Biochemist: A methionine on one of the target's helices lies amid the starting contacts. The target is a bacterial DUF4287 domain-containing protein, and the design is an 83-residue minibinder.

Target: MSFQAYLNTIKSKTGKGPQDFRKQAEEKGLTQNGELKSSTKAGDIVKWLKDDYELGHGHAMAIYALLKGIKNEDSE

Starting binder: NDAKTIAATKAIDFARRFDDGGGFLVDTLTEIRNNGQISSATEITTAYTKLANADDEDRADLINEIADIIYDAVEEYLESLSS

Predicted starting complex, target first:
């Protein structure tokens, strides 16, 4: 399954896309200048997304991969 | 090594069956298996043995235990990757 398909499912469930998650991560102090702080762990992202959107671990880890820059909107 | 392969295969099956975003976990666990390294292989195998023998009252807790082990392994792997 493509990474875009995971992002589409997340948008269907939450109403939020990649730019929304990047903006919120910055507002919460999890990223700085669009990059994860060294203090931010995958578990911090998972907890945030479970608390705010009830996302399961798999979808939350996909957003972590997005924020870390391993994947993006153009990833297969 | 058969034990790590068995544990990774069980983790992949778990991701398909029990996690809503399991496709992303399946892809990631496949990468981990291809590297010949699944952290917590013994813990996964032990937890699955407990689940196989569990009463209905304990089953949900044991599924959560398995989930936590698998999620931690995937989180560790993702944290280790460079951007």
């Amino acid at each position: 399954m493509s990474f875009q398909a995971y992002l589409n499912t997340i948008k269907s469930k939450t109403g939020k896309g990649p730019q929304d998650f990047r903006k919120q991560a910055e507002e919460k102090g999890l990223t700085q200048n669009g990059e994860l702080k060294s203090s931010t762990k995958a578990g911090d992202i998972v907890k945030w997304l479970k608390d705010d959107y009830e996302l399961g671990h798999g979808h939350a880890m996909a957003i972590y991969a997005l924020l870390k820059g391993i994947k993006n909107e153009d990833s297969e | 090594n058969d034990a790590k392969t068995i544990a990774a295969t069980k983790a992949i099956d778990f991701a398909r069956r029990f996690d809503d975003g399991g496709g992303f976990l399946v892809d990631t666990l496949t990468e981990i298996r291809n590297n010949g390294q699944i952290s917590s292989a013994t813990e996964i195998t032990t937890a699955y043995t407990k689940l196989a023998n569990a009463d209905d009252e304990d089953r949900a807790d044991l599924i959560n235990e398995i989930a936590d082990i698998i999620y931690d392994a995937v989180e560790e792997y993702l944290e280790s990757l460079s951007s």

Structural biologist: That is the target's Met61, touched by binder helices 2 and 4. All structures and outcomes here are computed predictions, untested by experiment.

Biochemist: Binder Tyr71 rests on the target's His57 and Met61, and Glu79 on its Ala42 and Tyr64. Does Y71S with E79D compromise recognition?

Structural biologist: No, predicted recognition improves, making this the current lead. Ser71 still touches Met61, while Asp79 hydrogen-bonds to Tyr64 and forms a salt bridge with target Lys68. Reduced crowding or the new charge pair could be responsible.

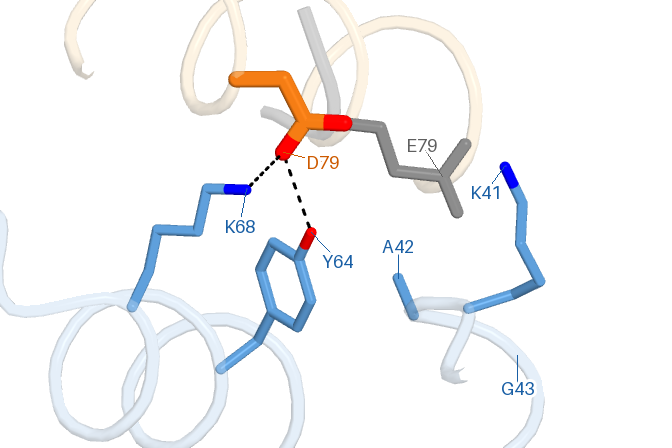
E79D near target Ala42, Tyr64 and Lys68, with the old side chain gray, the new one orange and target residues blue. The close-ups each come from a single predicted structure, whose polar contacts are dashed; a bond that most other predictions lack is treated as absent in the text.

Biochemist: Binder Asp27 hydrogen-bonds to target Tyr6, and Leu81 touches target Ile70. Tell me what D27I with L81I does to affinity.

Structural biologist: Lowers it, by prediction. Both isoleucines touch the same partners, but Ile27 cannot hydrogen-bond through its side chain, which may be the cost.

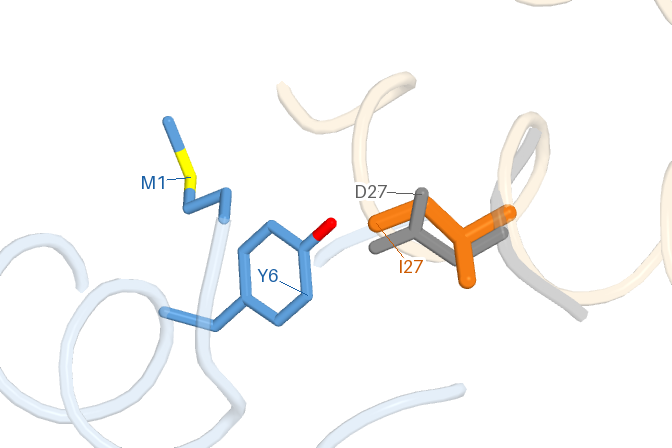
D27I beside target Met1 and Tyr6.

Biochemist: Binder Phe24 sits among the target's Phe3, Tyr6, Met61, Ala62 and Ala65, and Ser71 also meets Met61. Is binding impaired by F24Y with S71W?

Structural biologist: Yes, severely, in the model. This candidate cannot be placed reliably on the target, so contacts offer no explanation.

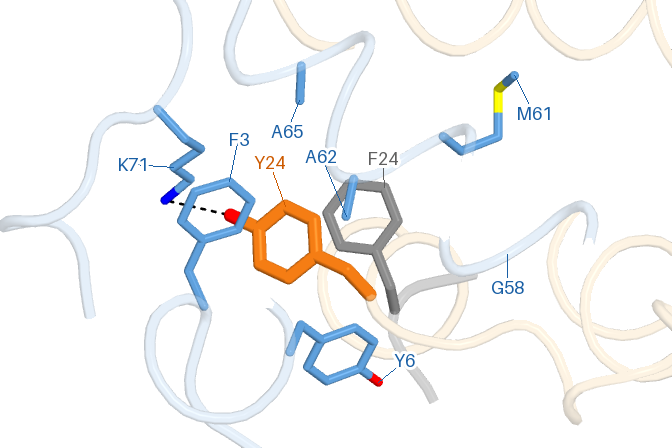
F24Y among target Phe3, Tyr6, Met61 and Ala62.

Biochemist: On helix 4, Leu78 touches the target's Tyr64, Ala65 and Ile70, sharing the last with Leu81. Can L78I with L81D be regarded as beneficial?

Structural biologist: No, it is predicted to be detrimental. Ile78 keeps those partners and adds target Lys68, but Asp81 hardly reaches Ile70. A carboxylate probably suits that hydrophobic neighbor poorly.

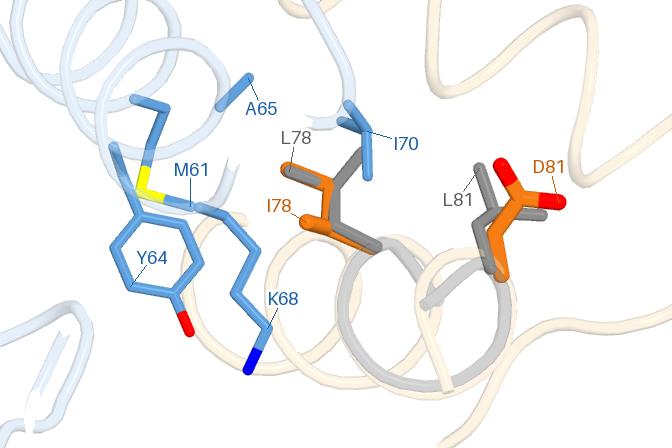
L78I and L81D near target Tyr64, Ala65, Lys68 and Ile70.

Biochemist: Binder Asp27 bonds to target Tyr6, while Glu75 lies against target Lys41, Ala42 and Tyr64. Is the candidate with D27L and E75Y worth pursuing?

Structural biologist: No, it is expected to bind far worse. Leu27 only grazes Tyr6, and Tyr75 keeps the packing but hydrogen-bonds to the backbone of target Thr40 instead of Ala42. Losing either carboxylate's hydrogen bond might matter.

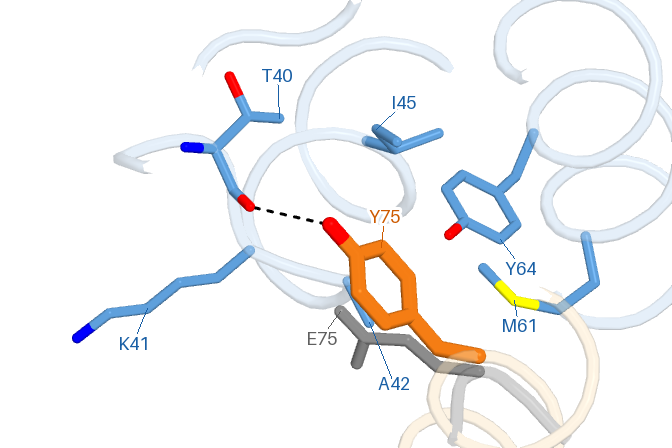
E75Y near target Thr40, Lys41, Ala42 and Tyr64.

Biochemist: Binder Ala67 touches target His57, and Leu78 meets target Tyr64, Ala65 and Ile70. Determine whether binding rises after A67L with L78F.

Structural biologist: Yes, predicted binding rises, and this becomes the current lead. Leu67 stays against His57, and Phe78 extends its reach to target Lys68. Binder Asp19 also takes over from Asp20 in bonding to the target backbone. The larger hydrophobic side chains probably cover the surface better, though their contributions cannot be separated.

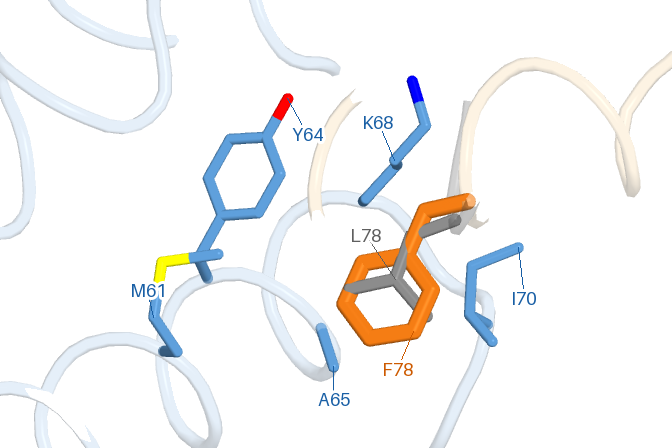
L78F against target Tyr64, Ala65, Lys68 and Ile70.

Biochemist: Leu25, on helix 2, contacts the target's His57, Gly58 and Met61, and binder Asp68 hydrogen-bonds to that histidine. Does L25N with D68E compromise recognition?

Structural biologist: Yes, predicted recognition is badly compromised. No dependable bound arrangement emerges, so it is only a guess that polar asparagine spoils the leucine's hydrophobic contact.

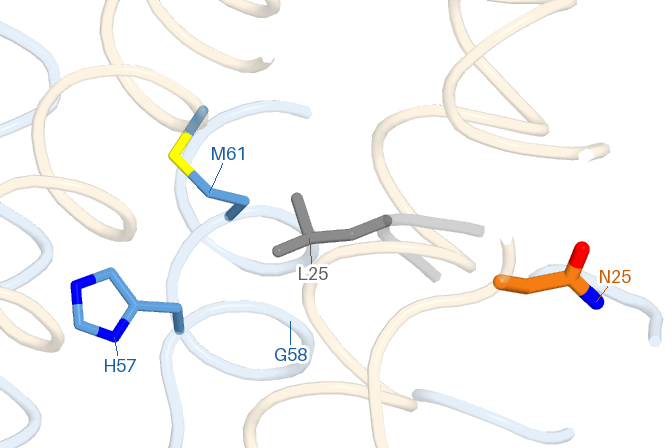
L25N, laid onto the earlier design's pose, beside target His57, Gly58 and Met61.

Biochemist: In the binder's loop, Asp19 bonds to the backbone of target His57 and Gly58. Glu75 pairs with target Lys41 and hydrogen-bonds to Ala42 and Tyr64. What does D19N with E75Q do to affinity?

Structural biologist: Lowers it, in the model. Asn19 has no lasting contact, and Gln75 loses the salt bridge and the Tyr64 hydrogen bond. Since the shapes hardly change, charge probably matters at one or both positions.

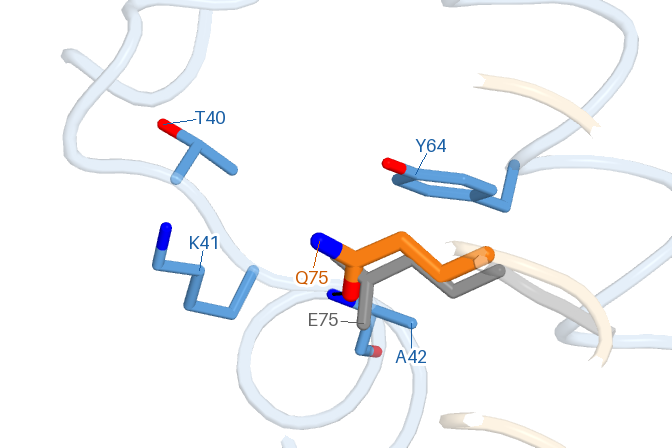
E75Q beside target Lys41, Ala42 and Tyr64.

Biochemist: Binder Leu25 spans target His57, Gly58 and Met61, and Ser71 touches that methionine. Is binding impaired by L25W with S71D?

Structural biologist: Yes, predicted binding is greatly impaired. Both new residues hydrogen-bond to His57, but Trp25 leaves Met61, and binder Asp68 loses its own His57 bond. The new bonds apparently cannot replace what is lost.

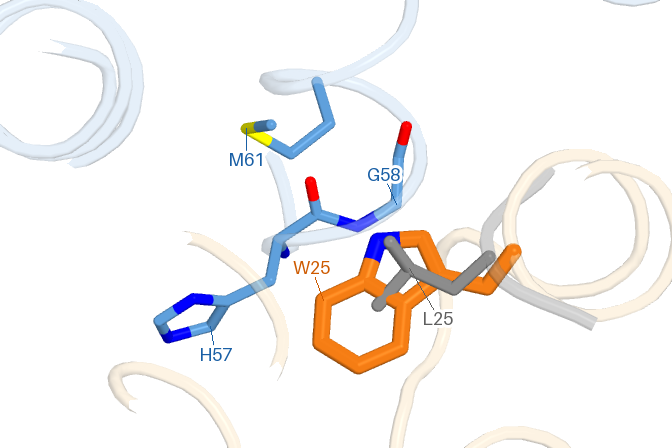
L25W beside target His57, Gly58 and Met61.

Biochemist: Binder Phe24 nestles against target Phe3, Tyr6, Gly58, Met61 and Ala62, with Ser71 also on Met61. Can F24Y with S71Q be considered beneficial?

Structural biologist: No, it is modelled as strongly detrimental. Tyr24 keeps most contacts, while Gln71 adds target Val46 and His57. Either the added hydroxyl or the longer glutamine may fit poorly.

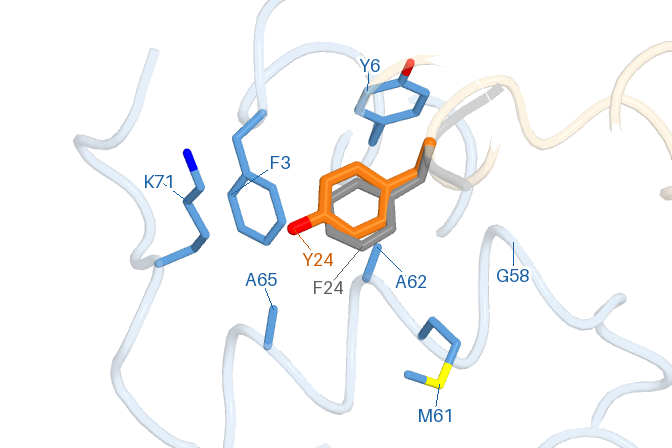
F24Y near target Phe3, Tyr6, Gly58 and Met61.

Biochemist: The binder's Gly21 backbone bonds to target His59, and Asp68 to target His57. Is the candidate with G21Q and D68Q worth pursuing?

Structural biologist: Not for binding, which is predicted to be about unchanged, so the current lead stays. Gln21 keeps His59 and adds target Leu55 and Gly56, while Gln68 loses the His57 bond. Gains and losses may cancel.

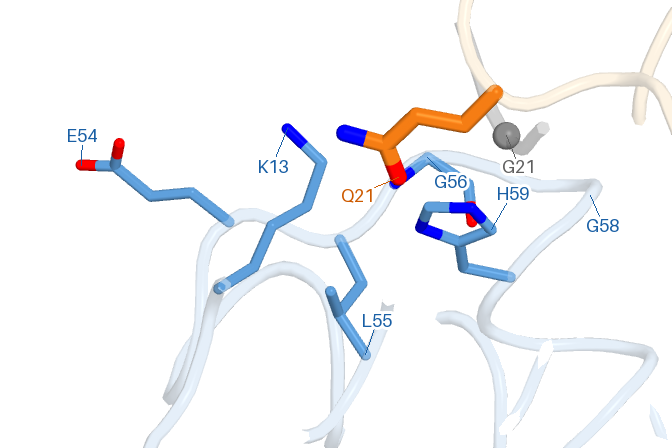
G21Q near target Leu55, Gly56 and His59.

Biochemist: Binder Asp20 only brushes target Gly56 and His59, while Phe24 occupies the patch around target Phe3 and Tyr6. Determine whether binding rises after D20S with F24Y.

Structural biologist: No, computed binding stays roughly flat, and neither edit is kept. Both residues retain their contacts. Tyrosine thus seems tolerated, which points to S71W and S71Q in the earlier pairings with F24Y.

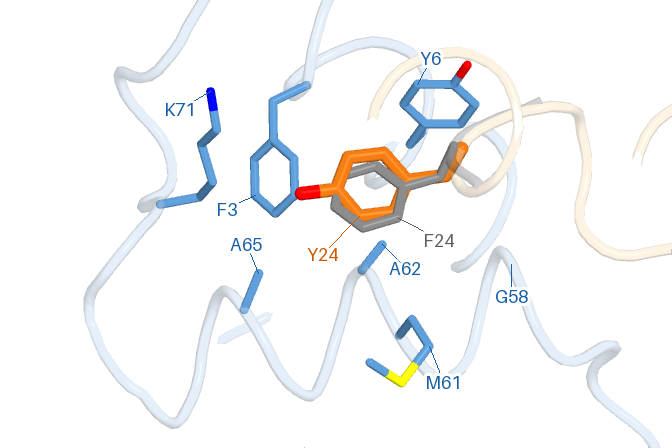
F24Y beside target Phe3, Tyr6, Met61 and Ala62.

Biochemist: The binder's Gly23 backbone bonds to target Tyr6, and Glu75 holds target Lys41, Ala42 and Tyr64. Does G23W with E75V compromise recognition?

Structural biologist: Yes, predicted recognition suffers. Trp23 preserves the backbone bond, but Val75 merely touches Tyr64. Losing the glutamate's polar network is the likelier cause.

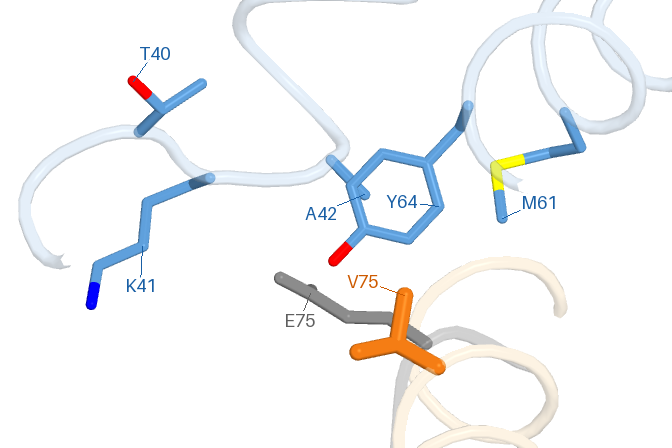
E75V near target Lys41, Ala42 and Tyr64.

Biochemist: Binder Asp19 bonds to the target backbone at His57 and Gly58, and Glu75 to target Lys41, Ala42 and Tyr64. Tell me what D19Q with E75Q does to affinity.

Structural biologist: It lowers predicted affinity. Gln19 finds no stable partner, and Gln75 keeps the Ala42 bond but loses Lys41. Again, amides seem poor substitutes for one or both acids.

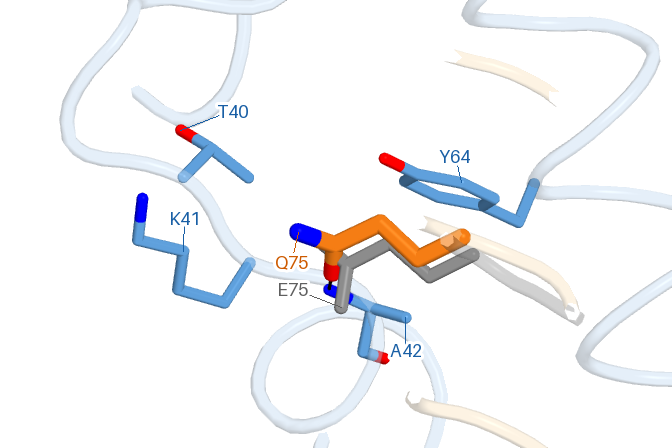
E75Q with target Thr40, Lys41, Ala42 and Tyr64.

Biochemist: Phe14, on binder helix 1, has no consistent target contact, and Asn64, on helix 4, hydrogen-bonds to target Lys50. Is binding impaired by F14A with N64D?

Structural biologist: Not at all; predicted binding is enhanced, and both edits join the current lead. Asp64 forms a salt bridge with Lys50, plausibly a stronger attraction. Ala14 also lacks a consistent contact, so the interface cannot explain any share it has.

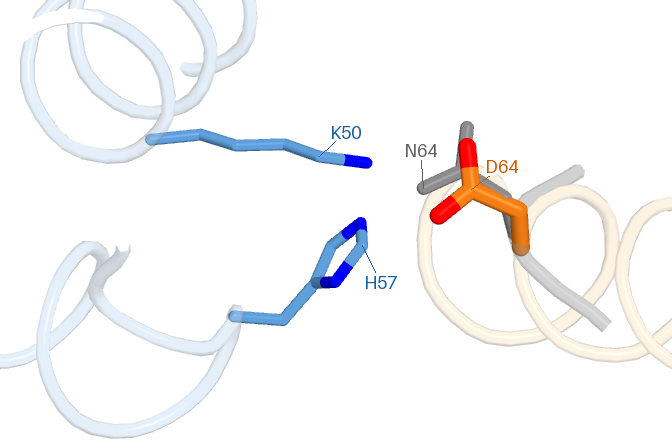
N64D near target Lys50 and His57.

Biochemist: Binder Ser71 touches target Met61, and Phe78 covers target Tyr64, Ala65, Lys68 and Ile70. Can S71Y with F78L be regarded as beneficial?

Structural biologist: No, restoring these starting residues is predicted to be highly detrimental. Tyr71 adds target Gly43, Val46 and His57, but Leu78 loses Ala65 and Lys68, and the Lys50 salt bridge disappears. The tyrosine may wedge helix 4 out of position.

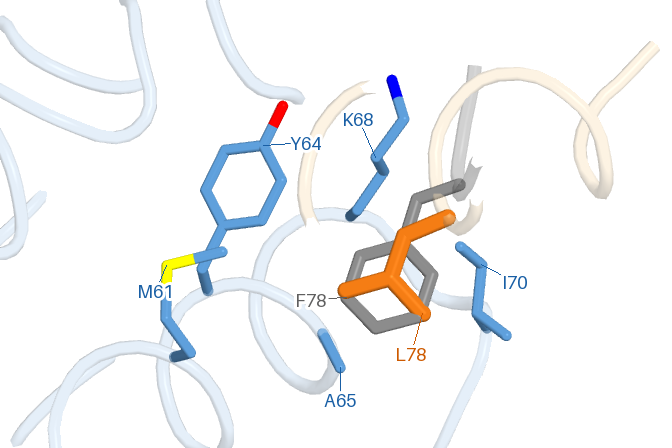
F78L beside target Tyr64, Ala65, Lys68 and Ile70.

Biochemist: Binder Phe24 contacts target Phe3, Tyr6, Met61 and Ala62, and Ser71 shares Met61. Is the candidate with F24W and S71F worth pursuing?

Structural biologist: No, it is expected to bind far worse. Both rings reach more of the target, yet binder Leu25 loses target His57 and Gly58, and Glu75 loses its salt bridge. The bulk probably displaces these neighbors.

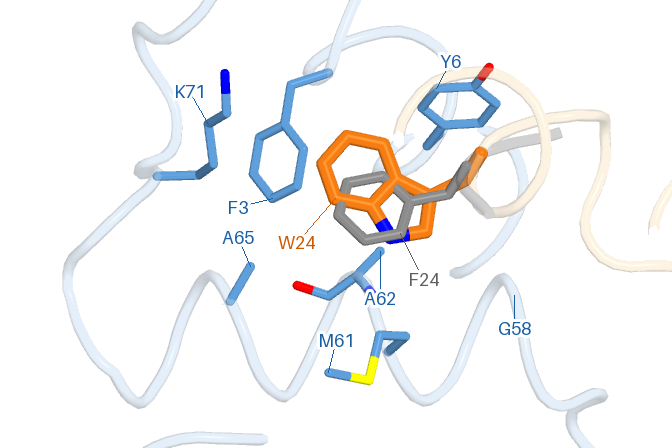
F24W among target Phe3, Tyr6, Met61 and Lys71.

Biochemist: Which design is best overall?

Structural biologist: The one carrying F14A, N64D, A67L, Y71S, L78F and E79D. It is predicted to bind far better than the start, with a confidently modelled interface.

Final binder: NDAKTIAATKAIDAARRFDDGGGFLVDTLTEIRNNGQISSATEITTAYTKLANADDEDRADLIDEILDIISDAVEEYFDSLSS

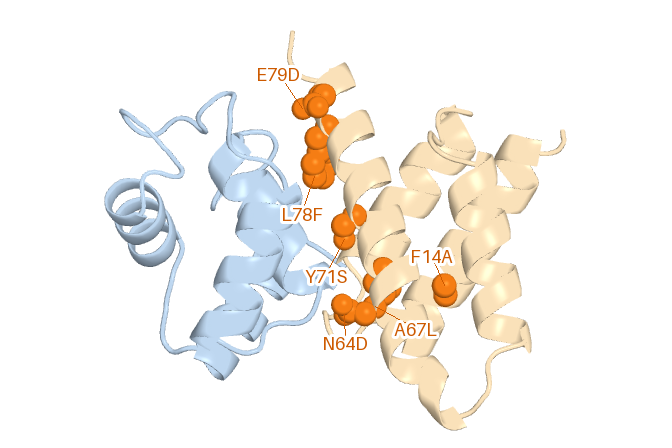
The final complex, with the target pale blue, the binder pale orange and side chains that differ from the start as orange spheres.

Biochemist: What does this target want from a binder?

Structural biologist: The predictions favor hydrophobic packing flanked by acids, though paired edits leave individual roles inferred. Binder Phe24, Leu25 and Val74 gather around target Met61, with tyrosine apparently acceptable at 24. Leu67 meets target His57, Phe78 covers the patch by target Tyr64, and Leu81 meets target Ile70.

Binder Asp64, Glu75 and Asp79 pair with the target's Lys50, Lys41 and Lys68, respectively, while Asp19, Asp27 and Asp68 supply hydrogen bonds. The predictions also favor a small serine at binder position 71, since every candidate with something larger there fares much worse. Avoid that bulk, polar or oversized replacements for Leu25, an acid at 81, and removing the charge at 75.